Side-chain replacements in a nanobody designed against a lipoyl-binding domain

The target is a lipoyl-binding domain-containing protein from Thermodesulfobacteriota.

Target sequence: MITLIQVPRHAAGLMNRVPKKIRRIILIEWLKKDGEPVDDGEPVVVLNTVKASIEMVSEASGHTFHLLKVGDRVVVGDILGVVADNRAEFLEYKKHNLNNLV

Starting nanobody, numbered sequentially along the chain: QVQLVESGGGLVQAGGSLRLSCAASGFTSNIRVMGWYRQAPGKEREFVAAIDLKSRLLYYADSVKGRFTISRDNAKNTVYLQMNSLKPEDTAVYYCAVNTGNIWDFMERATYWGQGTQVTVSS

Here is the predicted structure of the unmutated complex.
């Protein structure tokens, strides 16, 4: 089963009082390596906003697969990665959801 | 009737570690965010870290990210602040705080505060 690791809408709320031209969300750290096992509730990724760092936990058990890298600028709703049962499931997800981006 | 009790403060040398605890009682249902503020002498209180108990998102001030870890136990009305690589500038009274609103409300001002616990980091 695929579980998305997605920029939460709470990140937008943290920037309510920040001028629009300096609002930024940056992926600053993966706490799990690509393909690394993860349990539900374990920290997986850190985003930085102007006001605070946000550490996200996994919402499922499985293996963490990266779609974006450290340093990428992101917006609410962007998919940073997934938790999947295995790499074959992740590759099938990519085939169906990301193949027509290049 | 709401009560927040901090513990775990003390004196530690620079580079050392402390673990703070906060137990909340007297709440019937509505805690959404629990976390920590600190106040050094002559400064305003500042946000340190928080956990949103519903979304499970963790929030850290930039000054402590990578050194401090907020967590909760399974009993859900107790949170911890593990403070590693402590610096003299971390010296402050640390306050447990809660809010029944969201993280934005917590970061603007907490609704309930503890009495504070002193953390002193010597050089």

Every structure and every effect on binding described here comes from computation, not experiment.

Trial 1. Binder residue I103, in CDR3, rests against L14 in a helix of the target. If we introduce I103→L into the starting design, what we see is far looser predicted binding. The variant cannot be placed reliably on the target. Because leucine and isoleucine are equally large and nonpolar, shape may matter here, but no modelled contacts are available to confirm this.

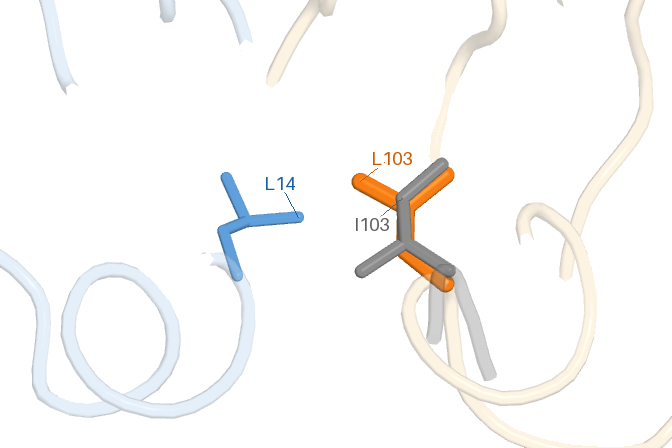
I103→L beside target L14, with the old side chain in gray, the new one in orange and target residues in blue. Dashes in these pictures mark polar contacts in a single prediction; only those that persist from model to model count as bonds in the text.

Trial 2. In CDR2, the binder's Y59 lies against target L14 and I54. Should Y59→R be made, predicted recognition of the target deteriorates sharply. No dependable binding geometry emerges. A flexible, charged side chain is probably a poor substitute for a ring between two aliphatic residues.

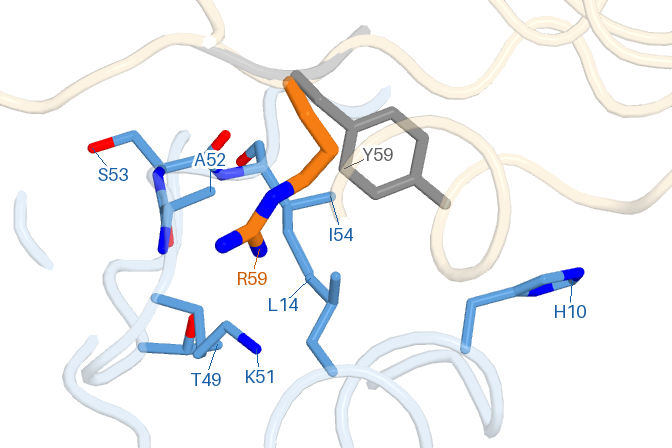
Y59→R laid onto the earlier design's pose, near target H10, L14 and I54.

Trial 3. The replacements R56→L/Y59→S alter that same tyrosine and a CDR2 arginine, which forms a salt bridge with target D40, leans on V57 and hydrogen-bonds to the backbone of S58. Engineered into the running best, the pair greatly loosens modelled binding. The arrangement of the complex becomes uncertain. Losing either the charge or the ring could be responsible, and this trial cannot separate them.

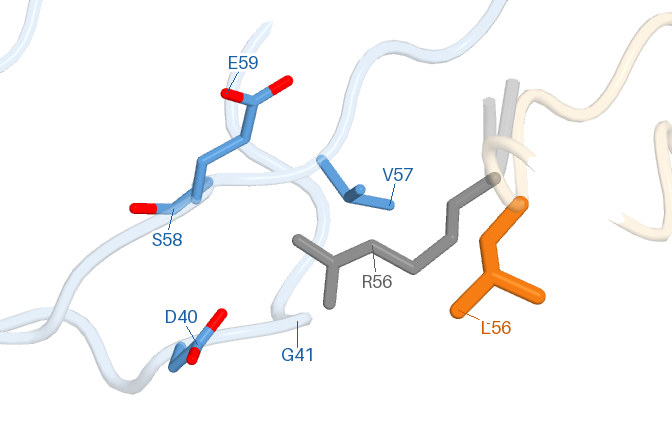
R56→L with target D40, V57 and S58.

Trial 4. Consider E108→I, at a CDR3 glutamate that lies along target R17 and forms a salt bridge with it. Relative to the running best, predicted affinity is lowered. The isoleucine only grazes R17, and binder I103 loses its contact with target L14. A nonpolar group cannot pair with the arginine's charge, which likely leaves CDR3 less well anchored.

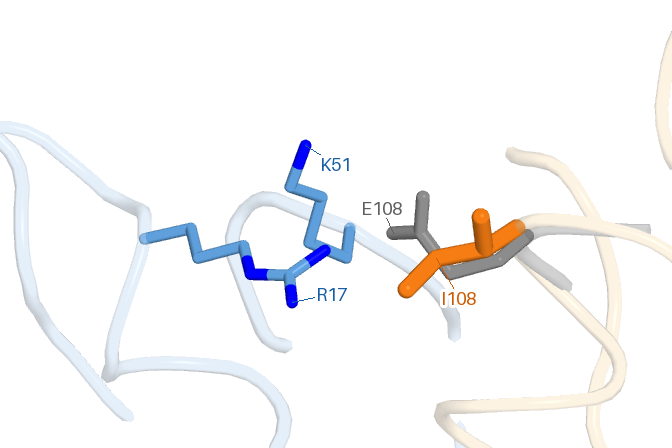
E108→I with target R17 and K51.

Trial 5. Binder L58, in CDR2, packs against E55 on a target strand, and their backbones share a hydrogen bond. In terms of predicted binding, L58→K leaves the binder on par with the running best. Lysine keeps both interactions, plausibly because the backbone bond depends little on the side chain. Elsewhere, binder E108 gains a salt bridge to target K51 while binder L57 loses contact with target H10. The starting design remains the running best.

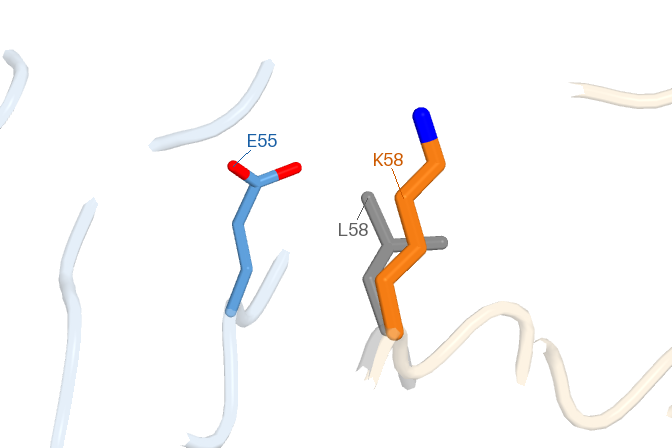
L58→K beside target E55.

Trial 6. The replacement R56→I changes only the binder arginine that engages target D40, V57 and S58. If we introduce it, the calculation gives much looser binding. The nanobody no longer has a well-defined position on the target. Isoleucine offers neither a charge for D40 nor a side-chain hydrogen-bond donor for the S58 backbone, so nonpolar bulk appears insufficient here.

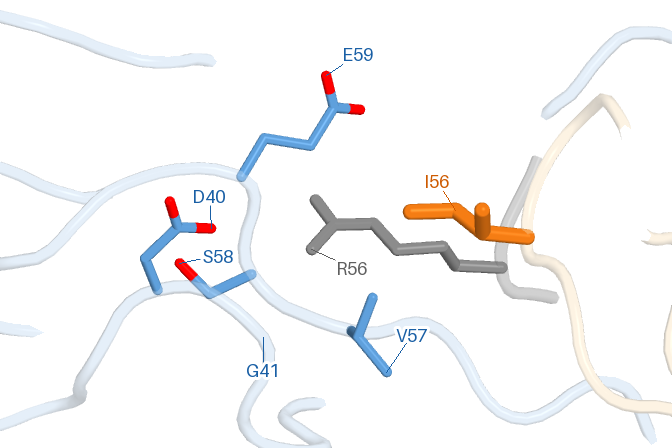
R56→I with target D40, V57 and S58.

Trial 7. The binder's M107, in CDR3, is another neighbor of target L14. Should M107→F be made, recognition is predicted to improve, and this variant becomes the running best. Phenylalanine meets the same leucine, so the gain is not explained by a new partner. Its flat, rigid ring may simply cover L14 better than the flexible methionine does.

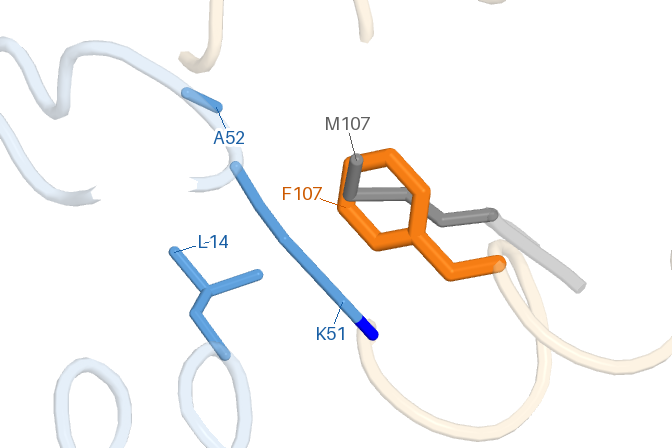
M107→F with target L14, K51 and A52.

Trial 8. The replacement Y59→D puts a small acidic residue where the binder's tyrosine contacts target L14 and I54. Engineered into the running best, it severely loosens computed binding. No trustworthy model of the complex results. Aspartate probably leaves the nonpolar surface uncovered, and its charge would be costly to bury there.

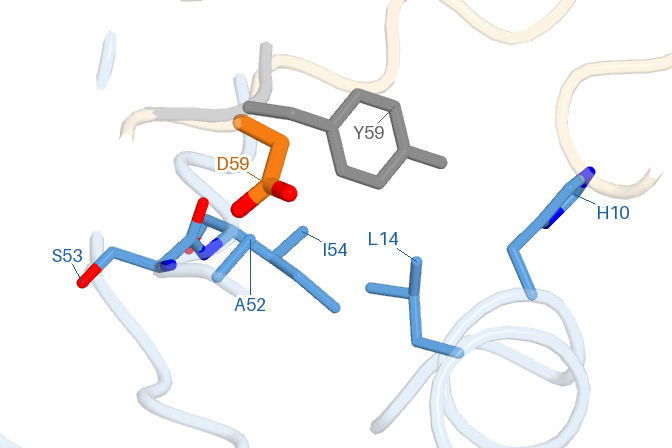
Y59→D laid onto the earlier design's pose, near target H10, L14 and I54.

Trial 9. Consider F107→I, which exchanges the binder's ring on target L14 for an aliphatic group. Predicted affinity falls below that of the running best. Isoleucine makes only glancing contact with target L14 and A52. Both residues are hydrophobic, so the difference seems to lie in how closely each settles against the leucine.

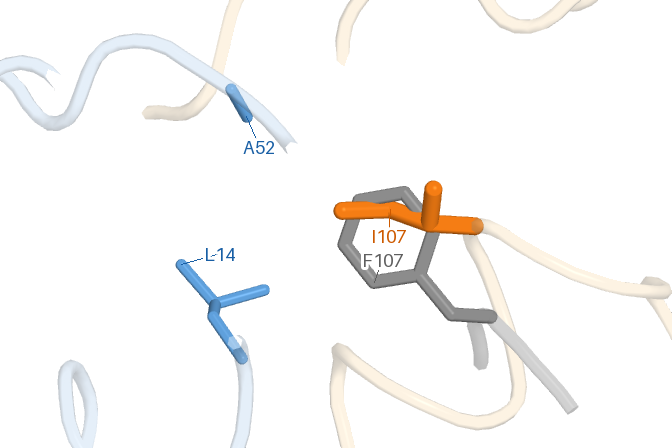
F107→I with target L14 and A52.

Trial 10. In the running best, binder R56 pairs with target D40 and lies against V57. In terms of predicted binding, R56→K makes the binder far inferior. Lysine scarcely reaches V57 and forms no salt bridge with D40. Positive charge alone is apparently not enough, and the site probably calls for arginine's longer reach and broad guanidinium group.

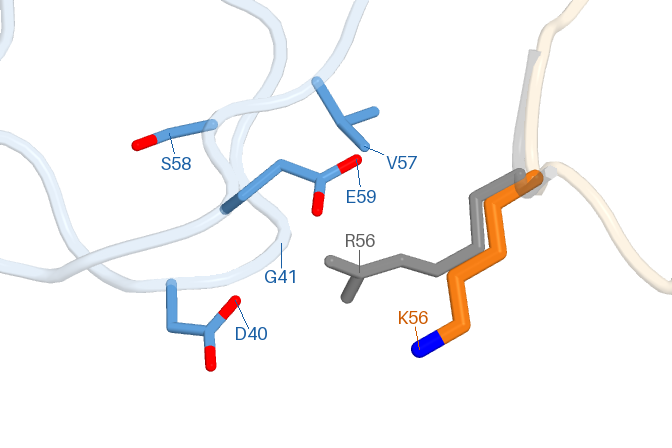
R56→K with target D40, V57 and S58.

Trial 11. Binder L57, in CDR2, sits among target P8, H10, I54 and M56. If we introduce L57→Y, we see tighter predicted binding, and the replacement joins F107 in the running best. Tyrosine keeps those partners and extends to target V57. Binder Y59 now packs against and hydrogen-bonds to target H10, and binder F107 reaches target A52. The larger ring likely fills this mostly nonpolar site better and helps its neighbors settle.

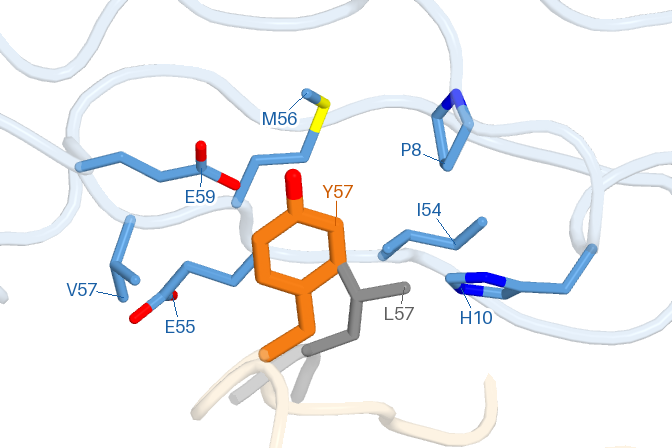
L57→Y among target P8, H10, I54, M56 and V57.

Trial 12. Binder Y59 now touches target H10, L14 and I54, with a hydrogen bond to the histidine. Should Y59→I be made, modelled recognition deteriorates steeply. Isoleucine retains L14 and I54 but gives up H10, and binder Y57 loses target H10, I54 and V57. Binder W104 picks up target P8, A11 and I54 without making up the loss. Hydrophobicity alone thus seems inadequate at 59, where a ring may also support the surrounding contacts.

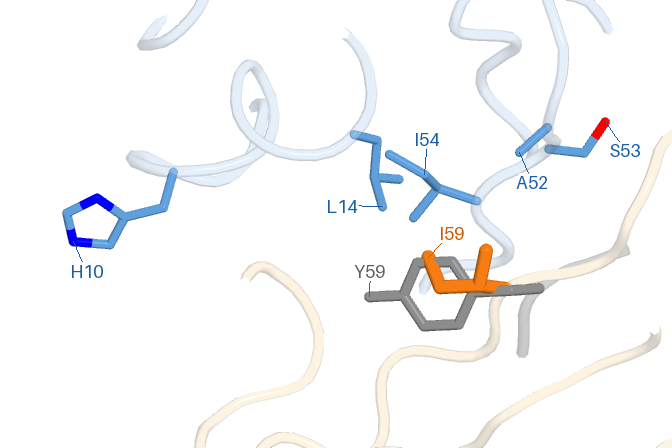
Y59→I with target H10, L14 and I54.

Trial 13. The pair L58→M/W104→E changes the binder leucine beside target E55 and a CDR3 tryptophan that now rests on target H10 and G13. Engineered into the running best, it tightens predicted binding, and both replacements are carried forward. Methionine keeps the backbone hydrogen bond and packing with E55, while glutamate still lies against H10 and G13. The unchanged partners do not explain the gain, and neither replacement can be credited alone.

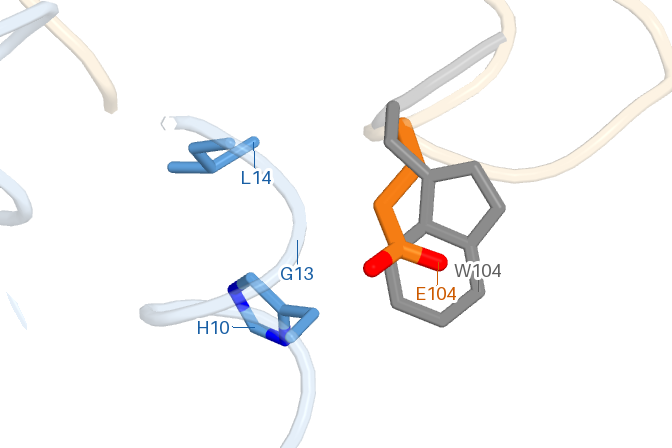
W104→E with target H10, G13 and L14.

Trial 14. Consider Y59→F/F107→V. Binder Y59 contacts target H10, L14 and I54, hydrogen-bonding to H10, while binder F107 covers target L14 and A52. Predicted affinity is neither clearly raised nor lowered, and the running best stands. F59 keeps the packing without the hydrogen bond, and V107 keeps only L14. Binder D52 and E108 gain a hydrogen bond to target H10 and a salt bridge to K51, respectively, while binder I103 loses target L14 and binder E104 loses H10. The ring at 59 seems more important than its hydroxyl, although these shifts may mask a cost of either replacement.

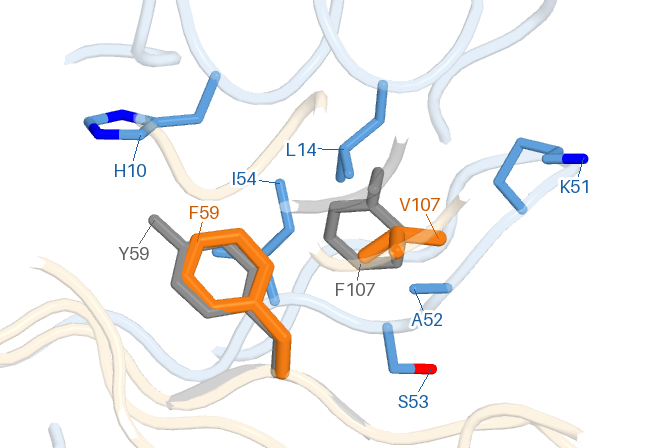
Y59→F/F107→V with target H10, L14, A52 and I54.

Trial 15. The replacement F107→R brings a charge to the binder position facing target L14 and A52. In terms of expected binding, it makes the binder inferior to the running best. Arginine merely brushes both residues. Its charged tip is probably ill suited to this nonpolar patch, particularly with target K51 nearby.

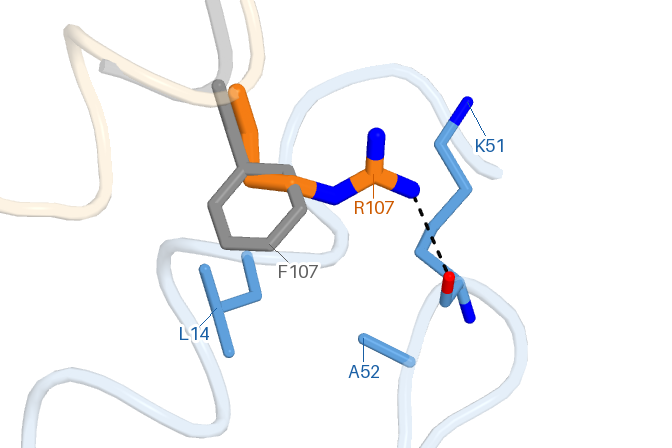
F107→R with target L14, K51 and A52.

Trial 16. In the running best, binder Y57 contacts target P8, H10, M56 and V57. If we introduce Y57→M, the prediction is looser binding. Methionine keeps P8, H10 and M56 but trades V57 for I54. Like the original leucine, it may lack the broad face with which tyrosine spans the site.

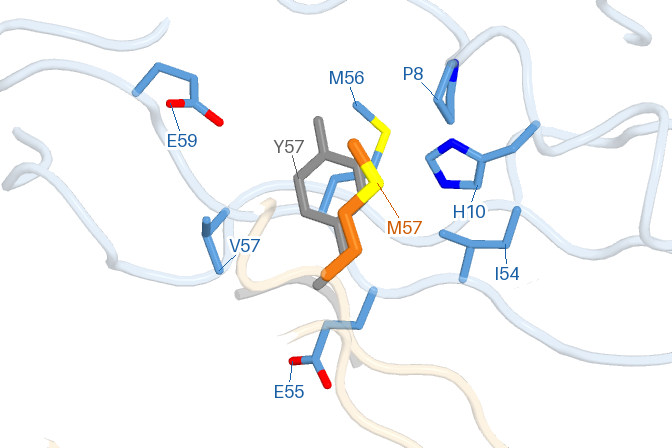
Y57→M among target P8, H10, I54, M56 and V57.

Trial 17. The replacement Y57→Q places an amide where the binder's ring meets target P8, H10, M56 and V57. Should it be made, computed recognition deteriorates. Only the contact with P8 survives. Glutamine is likely too slender and polar to cover this largely hydrophobic surface.

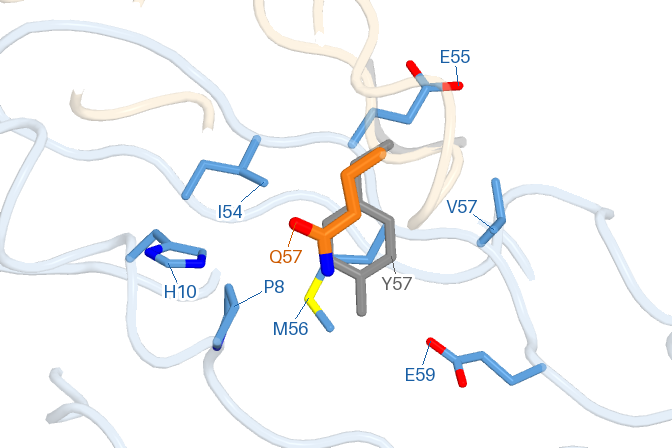
Y57→Q among target P8, H10, M56 and V57.

Trial 18. The replacement M58→R alters the binder residue that packs against target E55 and hydrogen-bonds to its backbone. Engineered into the running best, it preserves predicted binding and is not carried forward. The backbone bond persists, and arginine forms a salt bridge with E55. The ion pair may only repay the lost packing and the cost of shedding water, consistent with the indifference to lysine here.

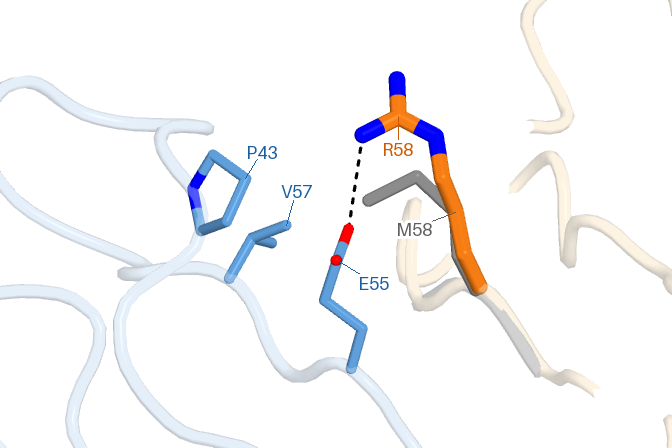
M58→R with target P43, E55 and V57.

Trial 19. Consider Y57→W, which enlarges the binder's ring against target P8, H10, M56 and V57. Relative to the running best, modelled affinity is lowered. Tryptophan keeps all these partners, but binder R56 loses its contact with target V57. The bulkier indole may disturb the adjacent arginine, suggesting a limit on useful size.

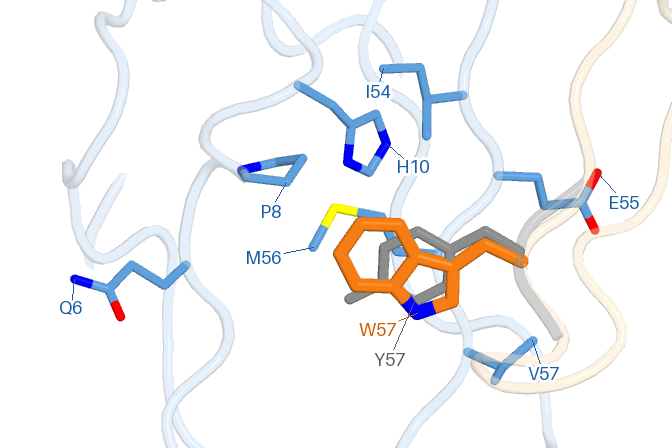
Y57→W among target P8, H10, M56 and V57.

The best design overall comes from trial 13 and carries L57→Y/L58→M/W104→E/M107→F. It is predicted to bind far better than the starting nanobody, and its interface is modelled with confidence.

Final sequence: QVQLVESGGGLVQAGGSLRLSCAASGFTSNIRVMGWYRQAPGKEREFVAAIDLKSRYMYYADSVKGRFTISRDNAKNTVYLQMNSLKPEDTAVYYCAVNTGNIEDFFERATYWGQGTQVTVSS

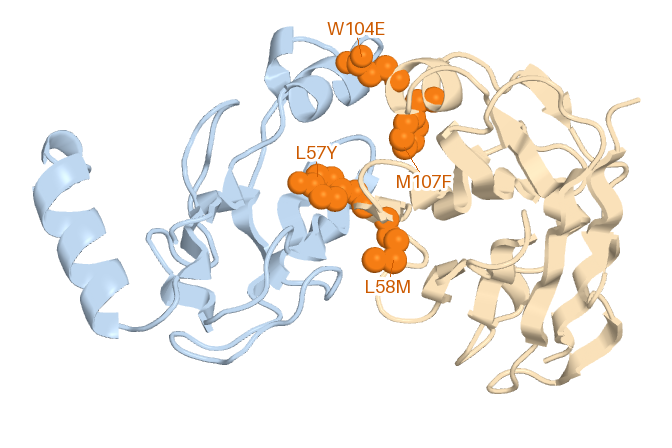
The final complex, with the target in pale blue, the binder in pale orange and side chains that differ from the start as orange spheres.

The predictions favor a binder whose CDR2 runs along the target strand containing S53 and E55 while CDR3 covers the helix bearing H10 and L14. Backbone hydrogen bonds from binder 58 and 60 hold the strand, and the side chain at 58 can be leucine, methionine, lysine or arginine. Framework residues Y60, D62 and K65 meet target S53, E55, N48 and V46, although their replacement is untested.

The most demanding binder positions appear to be 56 and 59. Position 56 favors arginine for target D40, and even lysine is a poor substitute. Position 59 favors an aromatic ring against target H10, L14 and I54, with charged or aliphatic residues to be avoided. At 57, tyrosine suits the surface around target P8 and M56 better than smaller, flexible residues or the larger tryptophan.

In CDR3, the predictions favor isoleucine over leucine at 103 and an acidic residue at 108 facing target R17. Phenylalanine at 107 covers target L14 better than methionine, isoleucine or arginine, though valine is tolerated in combination with F59. Glutamate at 104 is supported only together with M58. Overall, the modelled target favors well-fitted rings on its nonpolar patches, flanked by salt bridges to its D40 and R17.